Interviewer: The target is Immunity protein 8 of a polymorphic toxin system, from Actinomycetes: MINGGRAALKSLDLDPDPSTLPGDPSEFALIARMIVGPPDSPGEESFDVTVCSPEWLAKTCREVGGIYNARHHVVVRVEDFDVRKLRAWLAARVNEVEADTWSEIGERLGRVGYWEFEDYRT

The starting nanobody, numbered sequentially along its chain, is: DVQLQASGGGSVQAGGSLRLSCVASQNINSFFFMGWYRQVPGSQRERVALISKDGASYAGSVEGRFTISRDNAKNSIYLQMNNLKPEDSAVYYCRAVDLGNYWGQGTQVTVSS

Designer: All structures and binding changes here are computed, not measured.

Interviewer: What does D54E do in the nanobody's CDR2?

Designer: Predicted binding is essentially unchanged. Asp54 rests against the target's Pro22, and the longer glutamate also reaches Gly23, to no evident benefit. We keep the starting design.

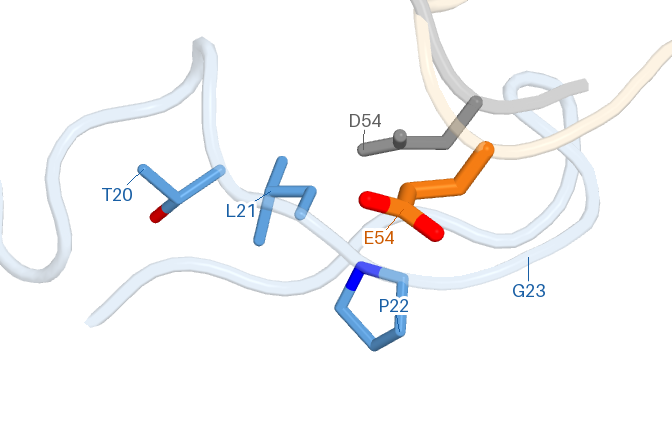
D54E beside target Thr20 to Gly23, with the old side chain gray, the new one orange and the target blue. Throughout, dashed lines are the polar contacts of just the one model drawn; the discussion ignores those that don't recur across predictions.

Interviewer: What about D98Y/L99Y, in CDR3?

Designer: That is a predicted gain, and it becomes the current lead. Like the leucine before it, Tyr99 lies against target Val83, but it adds backbone hydrogen bonds to Val83 and Arg84. Position 98 only grazes Val83 either way. Better backbone pairing may help, though neither swap is tested alone.

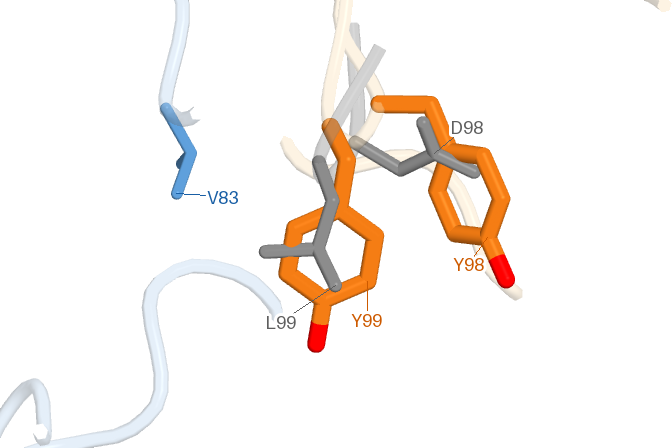
D98Y/L99Y near target Val83.

Interviewer: Next is F33W/S57G/Y98G.

Designer: Another predicted gain, so all three carry forward. In CDR1, Phe33 touches target Pro25 and Val78, while the larger tryptophan also reaches Phe28 and Phe81. Gly57 gives up serine's hydrogen bond to target Asp24, Gly98 remains peripheral, and Tyr99 loses its backbone bond to Val83. Covering more hydrophobic surface plausibly outweighs those costs, but the swaps share the credit.

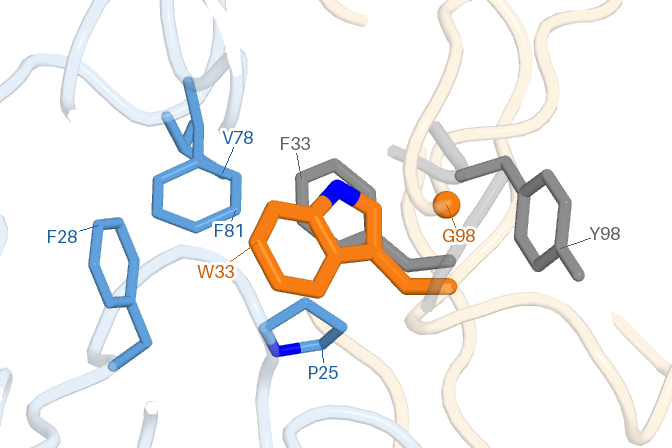
F33W and Y98G, with target Pro25, Phe28, Val78 and Phe81.

Interviewer: And G57T?

Designer: It brings a large predicted loss. Threonine hydrogen-bonds to target Asp24, which glycine only skims, but the binder's Arg47 and Leu50 lose target Val78, and Ser52 loses Pro25. The branched side chain may displace its neighbors, so the new bond comes at a price.

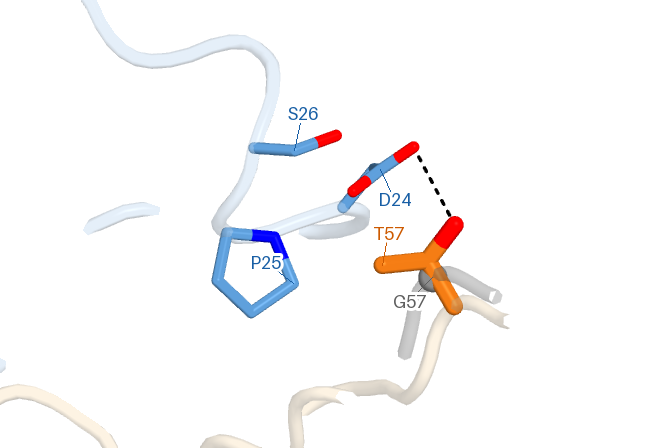
G57T with target Asp24, Pro25 and Ser26.

Interviewer: How does F32I/N101Y fare?

Designer: The predicted loss is large, with no reliable binding arrangement. In the current lead, Phe32 spans target Pro18, Ser19, Phe81 and Val83, and Asn101 hydrogen-bonds to Asp82. Either swap could be responsible.

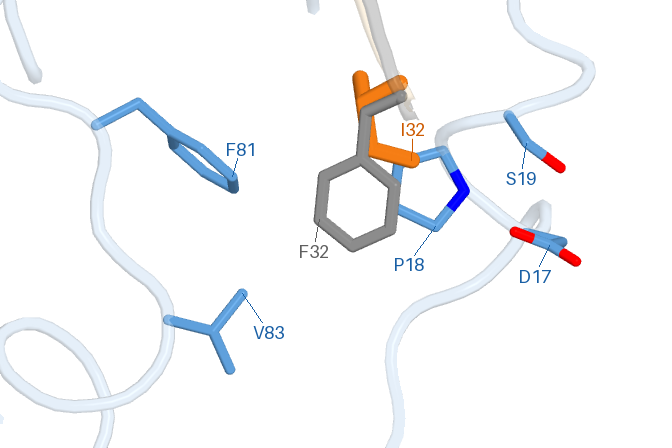
F32I laid onto the earlier design's pose, near target Pro18, Ser19, Phe81 and Val83.

Interviewer: What happens with A56R/N101S?

Designer: The prediction holds about level, so neither is kept. Arg56 stays as peripheral to the target's Gly23 to Pro25 as alanine is. Ser101 still engages target Asp82, now through a backbone hydrogen bond.

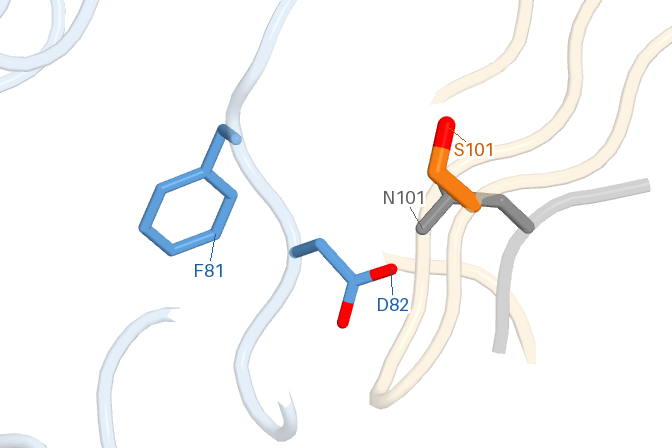
N101S beside target Phe81 and Asp82.

Interviewer: And G57A/Y99N?

Designer: A large predicted loss, and the complex becomes uncertain. Alanine adds a methyl near target Asp24 and Pro25, while asparagine replaces the ring lying on Val83. Crowding or lost hydrophobic contact could each explain it.

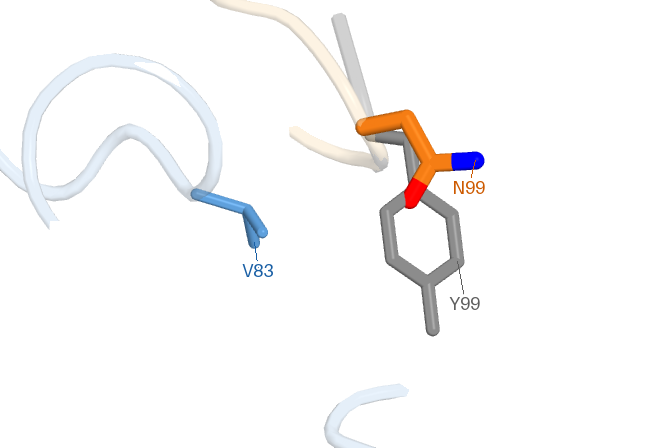
Y99N near target Val83.

Interviewer: Where does G55K/V97P take us?

Designer: To a large predicted loss, without a trustworthy pose. Gly55 only brushes target Gly23 and Pro25, and Val97 brushes Phe81, so contacts explain little. Removing a glycine or adding a proline may restrict the shapes these loops can take.

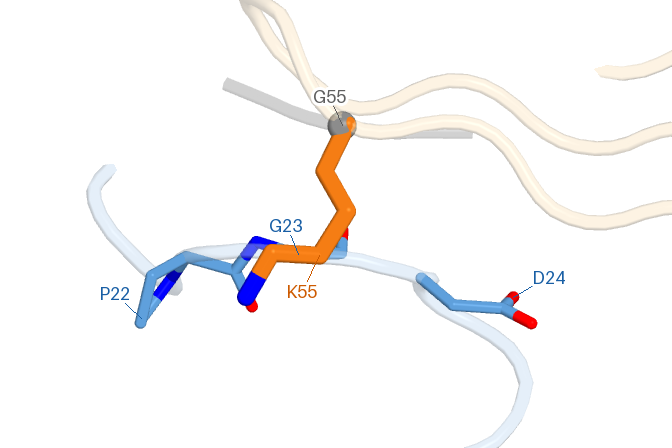
G55K laid onto the earlier design's pose, beside target Pro22, Gly23 and Asp24.

Interviewer: What does N101W do?

Designer: It gives a predicted loss. Tryptophan trades asparagine's hydrogen bond to target Asp82 for one to the Phe81 backbone, and spreads across Asp80 to Asp82. Meanwhile the binder's Trp33 loses target Phe28. A bulky ring may suit this acidic stretch poorly.

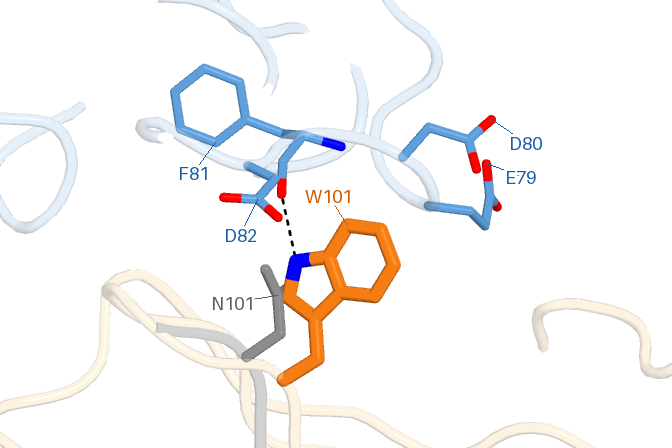
N101W against target Glu79 to Asp82.

Interviewer: Back in CDR2, what about I51R?

Designer: This one is a predicted gain and becomes the current lead. Both side chains hardly reach target Pro25, so the effect looks indirect. The binder's Trp33 now meets target Pro18 and hydrogen-bonds to its backbone, and Tyr37 regains Glu79, although Ser52 and Asn101 each lose a hydrogen bond. Positive charge might also suit this acidic target.

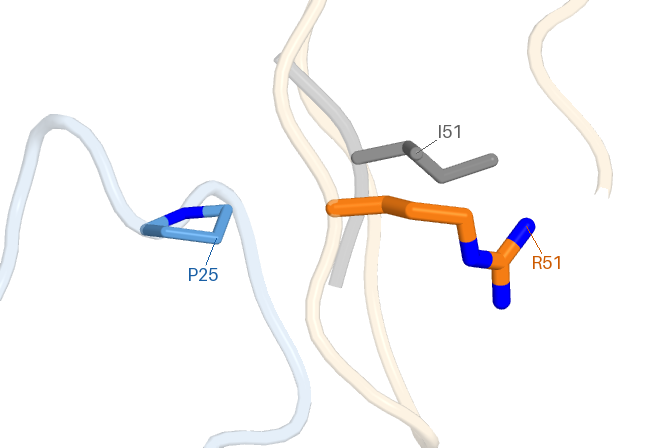
I51R near target Pro25.

Interviewer: And N101S by itself?

Designer: Here it produces a predicted loss. Asn101 in the current lead bonds to the backbone of target Glu79 and rests on Asp82, whereas the shorter serine engages only Asp82. The binder's Trp33 also loses Pro18. The earlier neutral result includes A56R and lacks Arg51, so context may matter.

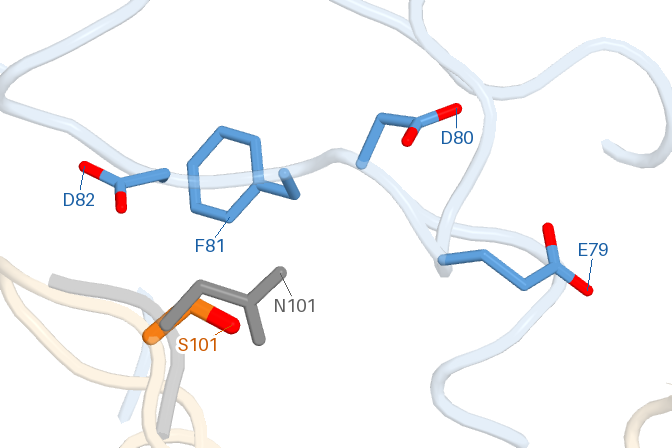
N101S with target Glu79 to Asp82.

Interviewer: How about L50Y/R51K?

Designer: The result is a large predicted loss, with no convincing complex. Leu50 sits against target Pro25 and Val78, where tyrosine may be too bulky. Lysine keeps the charge at the peripheral position 51, but this pair cannot show whether it is harmless.

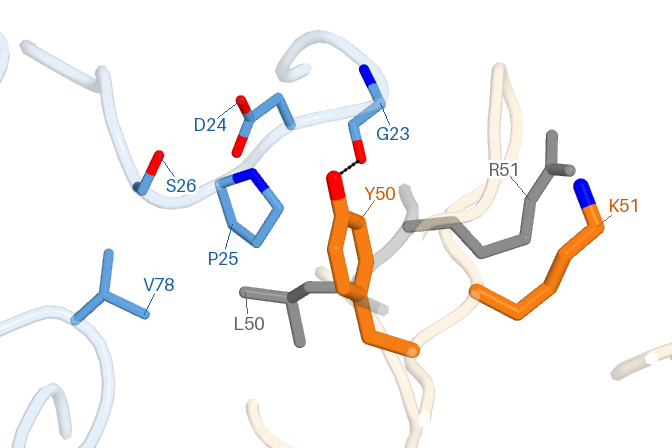
L50Y/R51K with target Gly23 to Ser26 and Val78.

Interviewer: What comes of N101E?

Designer: A predicted loss. Glutamate gives up asparagine's bond to the target's Glu79 backbone and puts negative charge near Asp82, which probably repels it. The binder's Trp33 again loses Pro18.

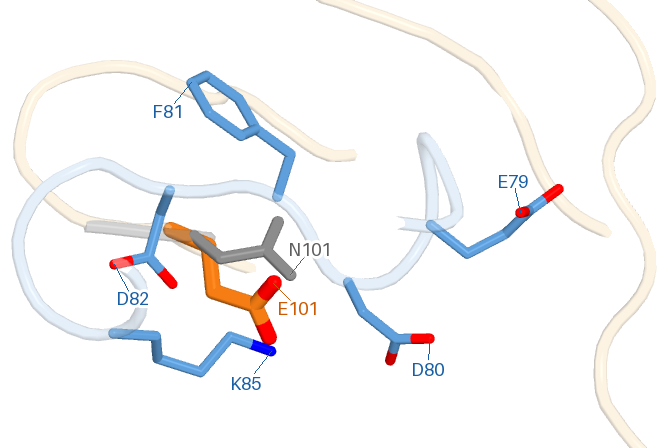
N101E near target Glu79 to Asp82 and Lys85.

Interviewer: And L50F?

Designer: It is enough for a large predicted loss, leaving no dependable pose. Phenylalanine is hydrophobic like leucine, so the trouble is probably shape: the space by target Pro25 and Val78 seems unable to take an aromatic ring. That would fit the tyrosine round too.

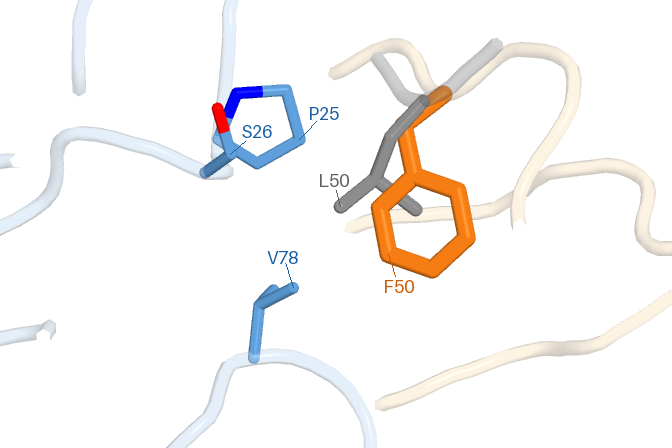
L50F beside target Pro25, Ser26 and Val78.

Interviewer: What does V97T change?

Designer: It yields a predicted gain and becomes the current lead. Valine rests on target Phe81, while threonine, similar in shape but carrying a hydroxyl, hydrogen-bonds to that residue's backbone. The binder's Gly98 and Gly55 gain backbone bonds to Phe81 and Leu21, and Tyr37 bonds to Glu79. These apparently outweigh the bonds lost from Arg95 to target Val78 and from Tyr99 to Arg84.

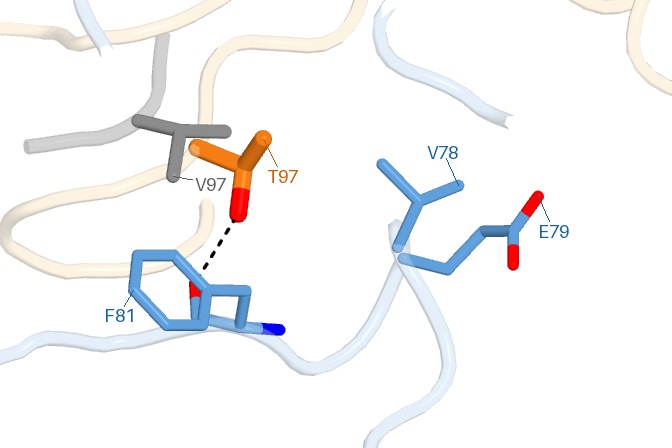
V97T with target Val78, Glu79 and Phe81.

Interviewer: How does N101W fare in this setting?

Designer: Again, a predicted loss. Asn101 now only skims the target, while tryptophan touches Asp80, Asp82 and Lys85 and bonds to the Asp80 backbone. The contacts alone don't explain the drop, though covering charged groups with a ring may be costly.

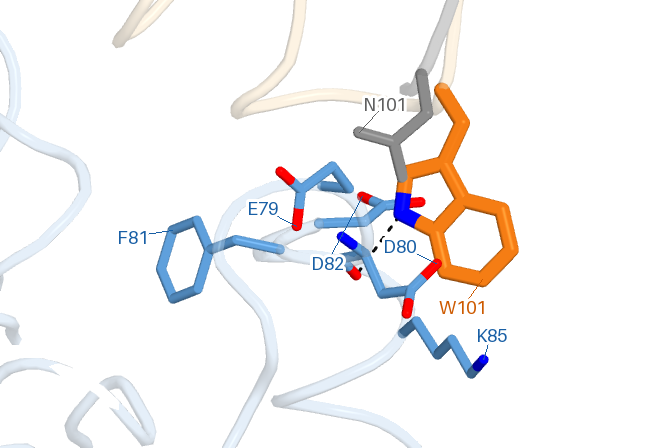
N101W near target Glu79 to Asp82 and Lys85.

Interviewer: And F32Y/A56F/G57Y?

Designer: Together they cause a large predicted loss. Compared with phenylalanine, Tyr32 reaches target Leu14 but leaves Ser19 and Val83. Phe56 keeps alanine's backbone bond to target Gly23, and Tyr57 presses on Asp24, which glycine only grazes. The binder's Trp33 and Ser52 lose their bonds to the Pro18 and Leu21 backbones. The added bulk may shift both loops, but no single swap can be blamed.

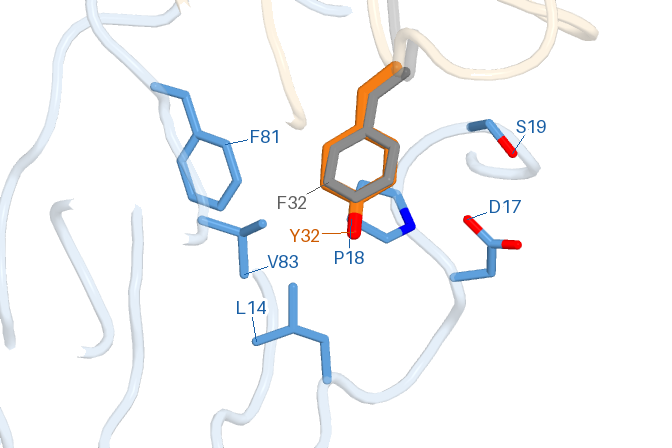
F32Y with target Leu14, Asp17 to Ser19, Phe81 and Val83.

Interviewer: Which design comes out best overall?

Designer: The one from the V97T round, a large predicted gain over the start with a confidently modelled interface. It carries F33W/I51R/S57G/V97T/D98G/L99Y: DVQLQASGGGSVQAGGSLRLSCVASQNINSFFWMGWYRQVPGSQRERVALRSKDGAGYAGSVEGRFTISRDNAKNSIYLQMNNLKPEDSAVYYCRATGYGNYWGQGTQVTVSS

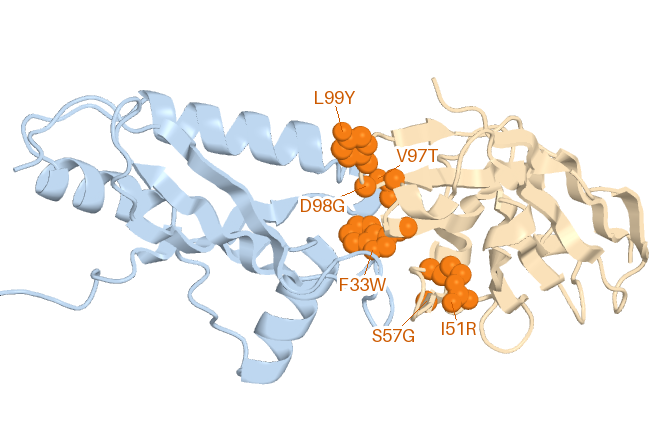
The whole final complex, target pale blue and binder pale orange, with side chains that differ from the start as orange spheres.

Interviewer: So what does this target want from a binder?

Designer: The predictions favor aromatic residues, Phe32 and Trp33, over the target's hydrophobic patch around Pro18, Pro25, Val78 and Phe81, with leucine at 50 beside them. Framework Arg47 pairs with target Glu55 and Glu79, and Tyr37 and Arg95 also hydrogen-bond to Glu79.

Exposed target backbone matters too. CDR2 bonds to Ser19, Leu21 and Gly23, while Thr97 and Gly98 bond to Phe81, and Tyr99 covers Val83 and Arg84. Arginine is favored at 51 despite little direct contact, as are glycine at 57 and asparagine at 101.

The models argue against aromatic rings at 50, threonine and probably other bulk at 57, and tryptophan or negative charge at 101. Extra contacts seem to help only when the rest of the interface stays well seated.